The target was a nucleotidyltransferase domain protein from *Leptospira wolbachii*, possibly one domain of a longer chain: MAGLFFFQNRDVLKMIQNEIKEKLRQIAKSHEKDGLEIIGYFGSFATNSENNKSDLDVLFRTTKIAADKYPGWKIFNLYEEVRKELEEEFKLKVDLADIDALTEIGKKYIIPSVVYV
The starting binder was a nanobody: QVQLQESGGGLVQAGGSLRLSCAASGHSIIGYIMGWFRQAPGKEREFVGAIKGNGEILSYADSVKDRFTISRDNAKNTVYLEMNNLKPEDTAVYYCAARPSAVISGSGRIGEEYWGQGTQVTVSS

Predicted starting complex, target first:
Amino acid sequence: MAGLFFFQNRDVLKMIQNEIKEKLRQIAKSHEKDGLEIIGYFGSFATNSENNKSDLDVLFRTTKIAADKYPGWKIFNLYEEVRKELEEEFKLKVDLADIDALTEIGKKYIIPSVVYV
Amino acid sequence: QVQLQESGGGLVQAGGSLRLSCAASGHSIIGYIMGWFRQAPGKEREFVGAIKGNGEILSYADSVKDRFTISRDNAKNTVYLEMNNLKPEDTAVYYCAARPSAVISGSGRIGEEYWGQGTQVTVSS
């Protein structure tokens, strides 16, 4: 009884993380042509401390493709499109974080906790 | 909430240089992508350039590439636009803008944007 319950508990945790990674990979692949790369997720979902009010925190970057395709402030149209797509997929509030906008302090606390996709 | 104030505009001869400043207050701009825009009389506001929180340039408009340089001083909570080899077509009101990049500390929500009141730059031939 105890061994079976312990095994099922670990399998459920793996399924949740694998589901997040798979959905992130699918959306990342559809936006390769736009120059937006999803690096991974962090925060409460990455540390398994999430609750029913937790946001999904997604780490991303953009490339020259995005800069050329979305000049000026149009780049934020791409961010909002991806953020809304992620919210629809996960049924959760989603925050995006640009790895190239992180401070030294932000990098210290975010990067070690990232679950990479 | 971020409040932005541009300064440093004025009248300058063609071929000259000018440096604009954008002082921010209310929040640190570290978690913001900062941009410069301009609006000439009778025209729509157009993008000039933008700089990420880490100091990396996001992009410049083709019309100002190699002549304008954006920098930021996060300790002074200020963004700069250094304009060189100015041309009469650079005459406009220049605006500083900020949009959060959804970082954990000090940032607003994605989609919020803040604008300064603008500063006039006039380039005479």
Everything reported here, from the structures to the effects on binding, was computed by a model, and none of it was measured.

The first candidate carried G35V + S59E, numbered sequentially along the nanobody rather than by an antibody scheme. Gly35, in CDR1, made only slight contact with the target's Trp73, and Ser59, in CDR2, was similarly light on the target's Gly72. The predicted change in binding was a decrease, so the starting design remained the running best. The model could not place the variant with confidence, which leaves no new contacts to read. Both substitutions added bulk where small residues had sat close to the target, and crowding is a plausible reason.

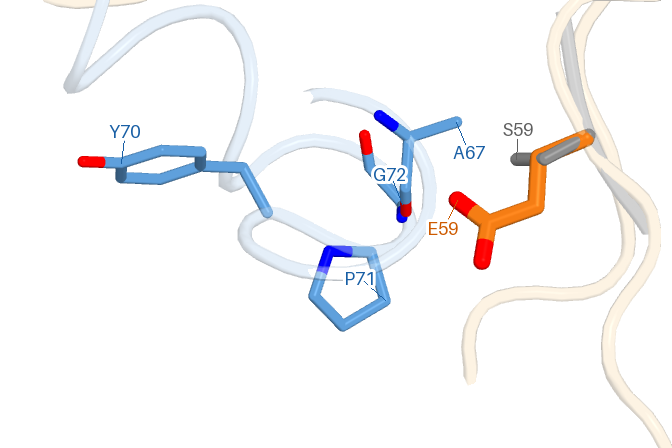
S59E near the target's Ala67, Tyr70, Pro71 and Gly72, with the old side chain in gray, the new one in orange and the target in blue; the variant is laid onto the earlier design's pose. Only one of the repeated predictions is pictured each time, with dashes for its possible hydrogen bonds; the text goes by what most predictions agree on, which may be fewer bonds.

The next candidate combined R99L + I110L, both in CDR3. Arg99 lay against the target's Trp73 and Phe76, while Ile110 lightly touched Glu80 and Arg83 of the target. The predicted effect on affinity was detrimental, and the running best was kept. Again the variant had no reliable modelled position. Leucine is as greasy as the aromatic residues it faced, and the Ile110 change only moved a branch point, so the contacts do not explain the loss or say which substitution caused it.

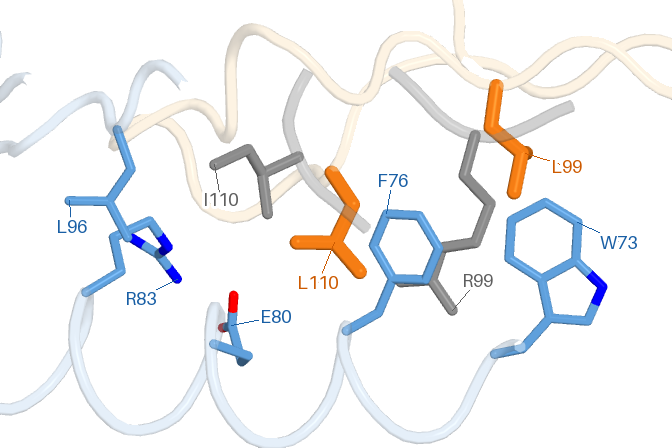
R99L and I110L, with the target's Trp73, Phe76, Glu80, Arg83 and Leu96.

I30N + I104S came next. Ile30, in CDR1, rested on the target's Thr103; Ile104, in CDR3, had no steady contact with the target. Seemingly, the variant's predicted affinity was about the same as that of the running best, which was not replaced. Asn30 still sat against Thr103, and Ser104 now met the target's Asp95. Nearby, the binder's Val103 reached Tyr79 and formed a backbone-to-backbone hydrogen bond with Leu96, while Ser105 lay against Lys93. Polar side chains were probably acceptable at both sites because their target neighbours, Thr103 and Asp95, are polar too.

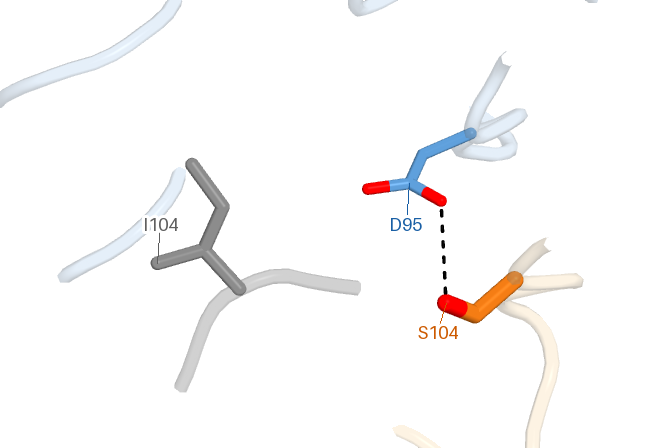
I104S beside the target's Asp95, with the old binder laid onto the new pose.

A50W + R99T followed. Ala50, in CDR2, just grazed the target's Trp73, and Arg99 still covered Trp73 and Phe76. Predicted binding by the variant trailed that of the running best, which therefore stood. The model gave no trustworthy placement. Tryptophan is far larger than alanine, so a clash around position 50 is a reasonable guess, but R99T changed at the same time and its share is unknown.

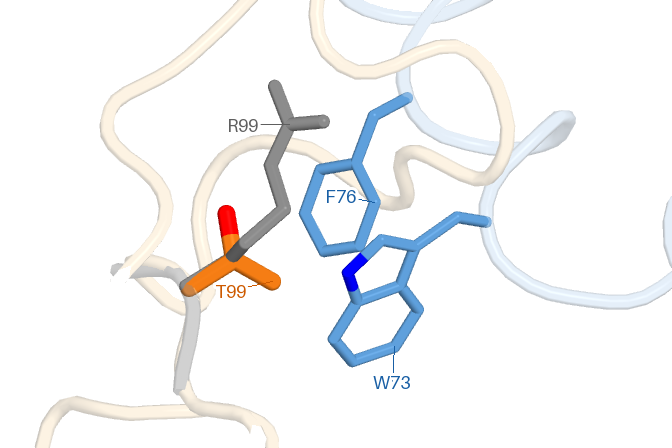
R99T near the target's Trp73 and Phe76, with the variant laid onto the earlier design's pose.

The following candidate paired L58H + P100I. Leu58, in CDR2, made light contact with the target's Ala67 and Ile75; Pro100, in CDR3, was just within reach of Phe76. By the model's estimate, the variant probably bound the target far better, and it became the running best. His58 now lay against Ala67, Gly72 and Ile75, and its side chain hydrogen-bonded to the backbone of Tyr70 and Gly72. Next to it, Ser59 touched Pro71 and its side chain bonded to the backbone of Gly72. In CDR3, the binder's Ala102 met the target's Ala97, whereas the binder's own Ala97 let go of Trp73. Ile100 touched Phe76 as lightly as proline had. The new polar contacts around position 58 may have helped, but P100I came along with them, so neither substitution can claim the gain.

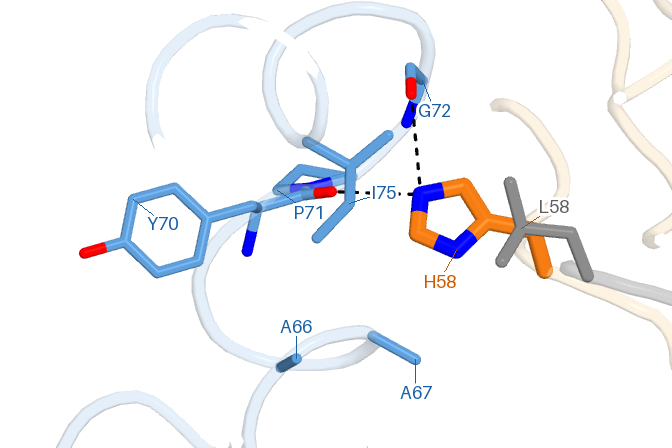
L58H, with the target's Ala66, Ala67, Tyr70, Pro71, Gly72 and Ile75.

G31S + I100D was then tried on that design. Gly31, in CDR1, brushed the target's Ala101, and Ile100 brushed Phe76. The predicted change in binding was a large decrease, and the running best was retained. Ser31 and Asp100 touched the same target residues as before, just as lightly. Elsewhere, His58 lost Gly72, Ser59 lost Pro71, and Ser101 lost a backbone-to-backbone hydrogen bond with the target's Asp98; a new hydrogen bond from Glu113 to Trp73 did not make up for this. A likely contributor was the negative charge of Asp100 beside the aromatic ring of Phe76.

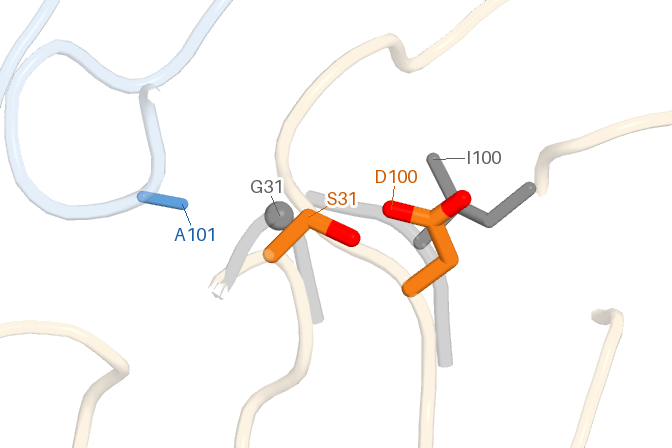
G31S and I100D, with the target's Ala101.

N54S + S101N changed two residues with clear roles. Asn54, in CDR2, lay against the target's Asp100 and shared a backbone-to-backbone hydrogen bond with it. Ser101, in CDR3, rested on Phe76 and made the same kind of bond with Asp98. The predicted effect on affinity was strongly detrimental, so neither substitution was carried forward. The variant's position was too uncertain to interpret. Serine is shorter than asparagine and may have held Asp100 less well, though S101N could equally have been at fault.

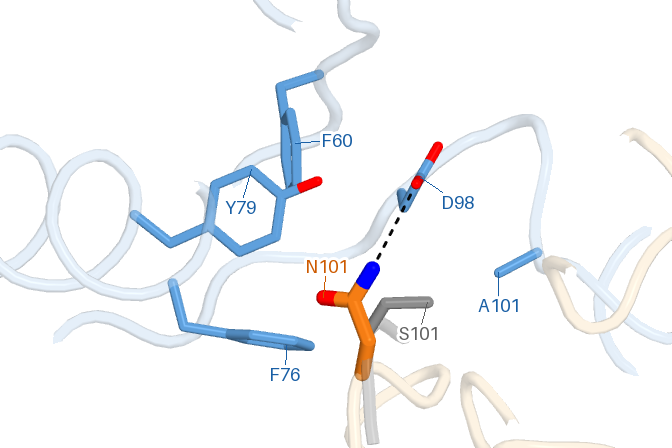
S101N, with the target's Phe60, Phe76, Tyr79, Asp98 and Ala101.

The next pair was I33V + G53H. Ile33, in CDR1, sat against the target's Trp73 and Phe76; Gly53, in CDR2, came just close enough to touch Asp100. Seemingly, the variant's predicted affinity was much lower than that of the running best, which was left unchanged. No dependable pose emerged. Valine is one carbon shorter than isoleucine and may have filled the space against the two aromatic rings less completely, but the much bulkier histidine at 53 is also a suspect.

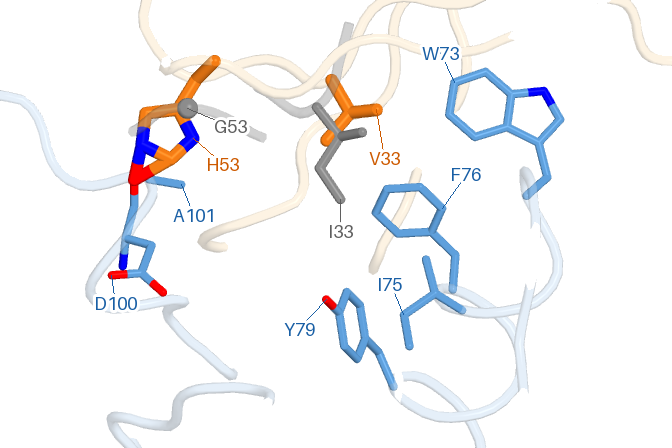
I33V and G53H, with the target's Trp73, Ile75, Phe76, Tyr79, Asp100 and Ala101.

S101A + G111M returned to CDR3. Ser101 still lay on Phe76 and kept its backbone bond with Asp98, while Gly111 made a faint contact with Phe76. Predicted binding by the variant fell far behind that of the running best, which held its place. The model offered no firm placement here either. Methionine put a long side chain where glycine had none, so crowding near Phe76 is one possible cause; S101A was not tested separately.

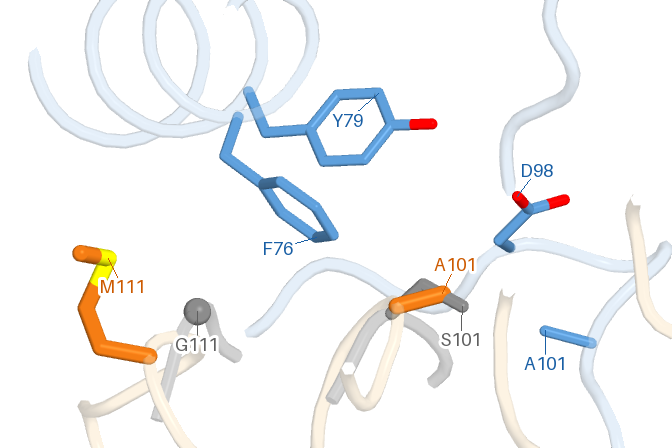
S101A and G111M, with the target's Phe76, Tyr79, Asp98 and Ala101.

R99G + I100L took up two neighbouring CDR3 positions. Arg99 covered the target's Trp73 and Phe76, and Ile100 touched Phe76 lightly. The variant was predicted to bind the target better, probably, and became the running best. Gly99 kept only slight contact with Trp73 and Phe76, and Leu100 stayed at the edge of Phe76. The backbone of Gly106 now hydrogen-bonded to the target's Asp95, and Glu113 bonded to Trp73. On the other side of the ledger, Ile104 lost the target's Leu102, and the binder's Arg109 came near Arg83, a like charge. The bond from Gly106 may have contributed, but the contacts do not show why giving up the arginine's packing should help.

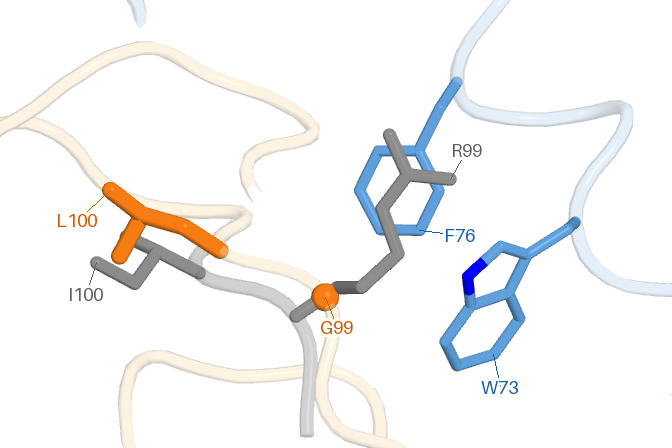
R99G and I100L, with the target's Trp73 and Phe76.

G106V + G111I altered two glycines in the same loop. Gly106 supplied the backbone hydrogen bond to Asp95, and Gly111 lightly touched Phe76. The predicted change in binding was a large decrease, so both glycines stayed in the running best. The variant could not be positioned with any certainty. Both new side chains are branched and bulky, and they may have crowded a loop lying close to the target; which one did more harm is unclear.

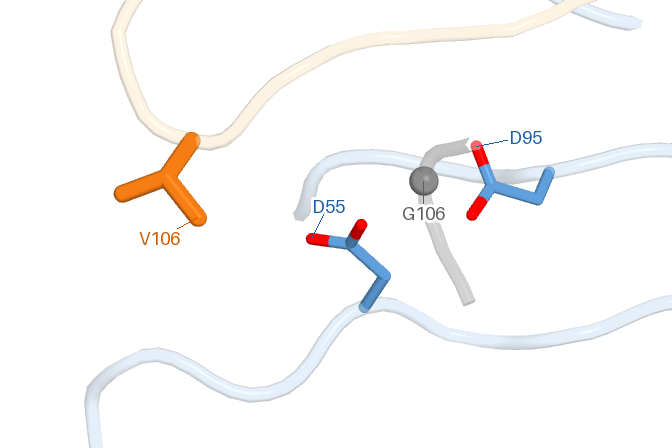
G106V near the target's Asp55 and Asp95, with the variant laid onto the earlier design's pose.

G31N + I33V concerned CDR1. Gly31 sat at the margin of the target's Ala101, and Ile33 again lay against Trp73 and Phe76. The predicted effect on affinity was severely detrimental, and the running best carried on unaltered. Its pose was not resolved. This was the second poor prediction containing I33V, with a different partner each time, which strengthens the suspicion that the shorter side chain fits these rings less well, without proving it.

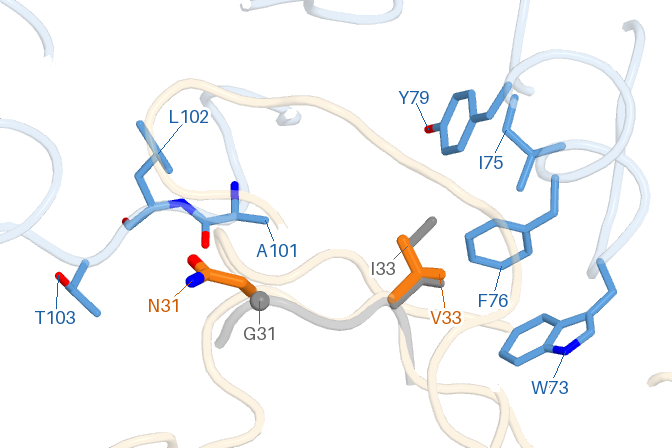
I33V and G31N, with the target's Trp73, Ile75, Phe76, Tyr79, Ala101, Leu102 and Thr103, and the variant laid onto the earlier design's pose.

N54H + A97Y was next. Asn54 now held Asp100 both by its backbone and by a further hydrogen bond, and also lay against it. The binder's Ala97, in CDR3, rested on Trp73. Seemingly, the variant's predicted affinity was far lower than that of the running best, which was kept. There was no credible arrangement to examine. Each substitution put a ring where a smaller side chain had fitted, so size is a plausible problem at either site.

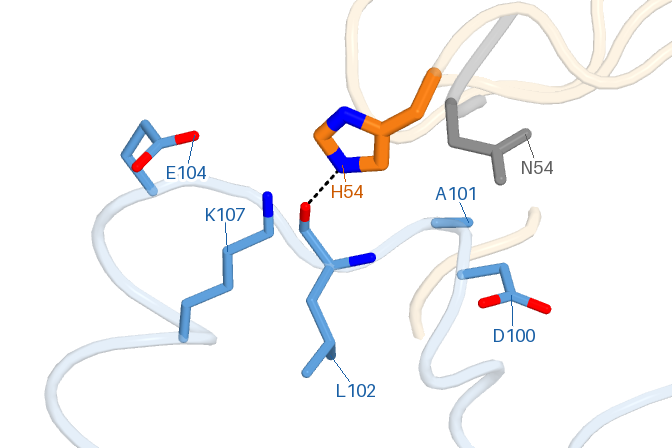
N54H, with the target's Asp100, Ala101, Leu102, Glu104 and Lys107.

G31S + H58L brought serine back to position 31 and restored the original leucine at 58. Gly31 skimmed Ala101, while His58 lay against Ala67, Gly72 and Ile75 and its side chain bonded to the backbone of Tyr70 and Gly72. Predicted binding by the variant surpassed that of the running best, and it took over that role. Ser31 lightly touched Ala101 and Thr103; Leu58 rested on Ala67 alone. Because position 58 gave up contacts, the contact list does not explain the gain, and the two substitutions were not separated.

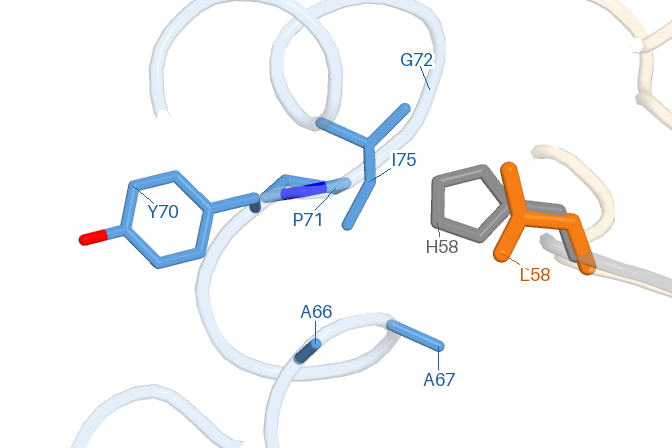
H58L, with the target's Ala66, Ala67, Tyr70, Pro71, Gly72 and Ile75.

S31Y + G99W placed large aromatics at two recently changed positions. Ser31 had slight contact with Ala101 and Thr103, and Gly99 with Trp73 and Phe76. The variant was predicted to bind the target far worse, probably, and the running best was not displaced. No confident arrangement was found. Tyrosine and tryptophan are much larger than serine and glycine, so steric crowding is the simplest inference.

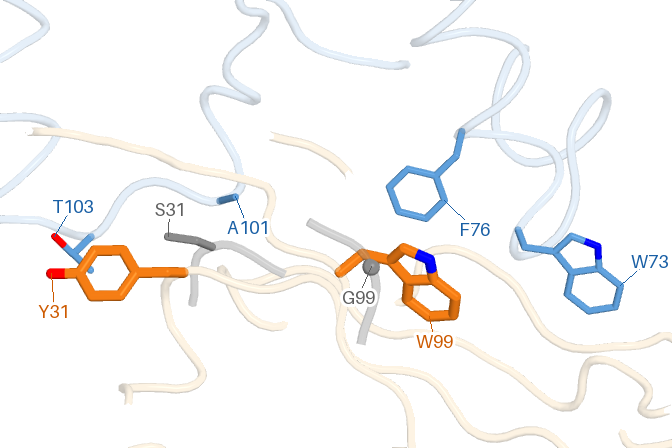
G99W and S31Y, with the target's Trp73, Phe76, Ala101 and Thr103.

N54I + S101R revisited another pair. Asn54 held Asp100 through its hydrogen bonds and close packing; Ser101 kept its backbone bond to Asp98. The predicted change in binding was a large decrease, and both original residues were kept. The model again failed to commit to a pose. Isoleucine's side chain cannot hydrogen-bond to Asp100, which may account for part of the loss, though S101R was present too.

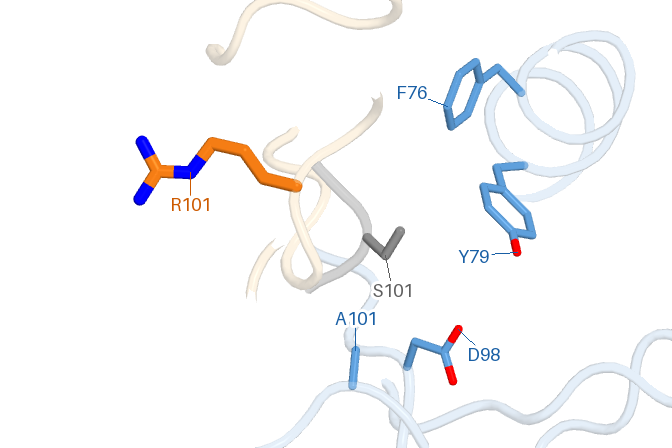
S101R, with the target's Phe76, Tyr79, Asp98 and Ala101.

G99R + A102F put arginine back at position 99. Gly99 had slight contact with Trp73 and Phe76, and the binder's Ala102 lay against the target's Ala97 and Ala101. The predicted effect on affinity was heavily detrimental, so the running best stood. This time the contacts could be read: Arg99 again covered Trp73 and Phe76, and Phe102 reached Ala97, Leu102 and Ile110. In exchange, Ile104 lost Phe42, and Gly106 lost its backbone bond to Asp95. The bulk of Phe102 may have shifted the loop, but Arg99 could also have contributed.

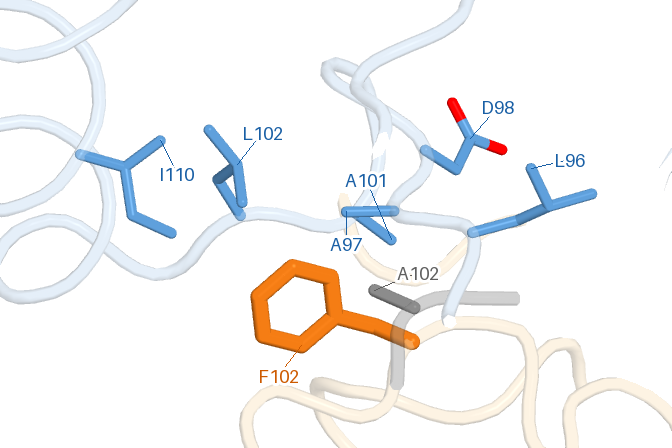
A102F, with the target's Leu96, Ala97, Asp98, Ala101, Leu102 and Ile110.

The best design overall was therefore the G31S + H58L candidate. It differed from the starting nanobody by G31S, R99G and P100L, since position 58 had returned to leucine. It was predicted to bind far better than the start, with a confidently modelled interface.

Final design: QVQLQESGGGLVQAGGSLRLSCAASGHSIISYIMGWFRQAPGKEREFVGAIKGNGEILSYADSVKDRFTISRDNAKNTVYLEMNNLKPEDTAVYYCAAGLSAVISGSGRIGEEYWGQGTQVTVSS

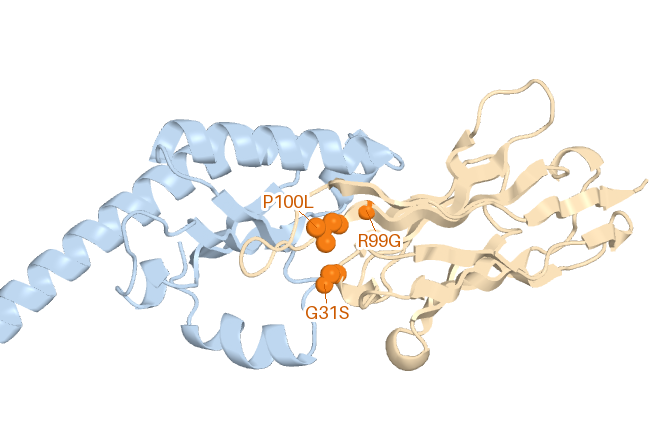
The whole final complex, with the target in pale blue, the binder in pale orange and the side chains that differ from the start as orange spheres.

For this target, the predictions favor a snug, greasy surface around Trp73 and Phe76. Ile33 served both residues, while Phe37, Ala50 and the binder's Ala97 lay against Trp73. Valine at 33 and large aromatics at 50 or 97 appeared only in candidates that lost. Nearby, Leu58 met Ala67, and Ile110 met Phe60, Tyr79 and Leu96.

At Asp100 they favor a positive charge and a hydrogen-bonding side chain: Lys52 formed a salt bridge and Asn54 hydrogen bonds. Serine, histidine and isoleucine at 54 all came with large predicted losses, though always beside another substitution.

Along the target's Asp95 to Asp98 stretch, the CDR3 backbone did much of the work, through Ser101, Val103 and Gly106. Keeping Ser101 looks prudent, since asparagine, alanine and arginine all fared badly there in pairs. Small residues also look safest at 99, 102, 106 and 111, and glycine or serine at 31. Position 100 seems to want isoleucine or leucine rather than aspartate, while positions 30 and 104 tolerated polar replacements together.

What to avoid, on these predictions, is bulk in the tight spots and negative charge beside Phe76. Nor should contacts simply be added up: two of the predicted gains came with less side-chain packing at a substituted position. Because every candidate carried two substitutions, these remain leanings, to be checked one residue at a time.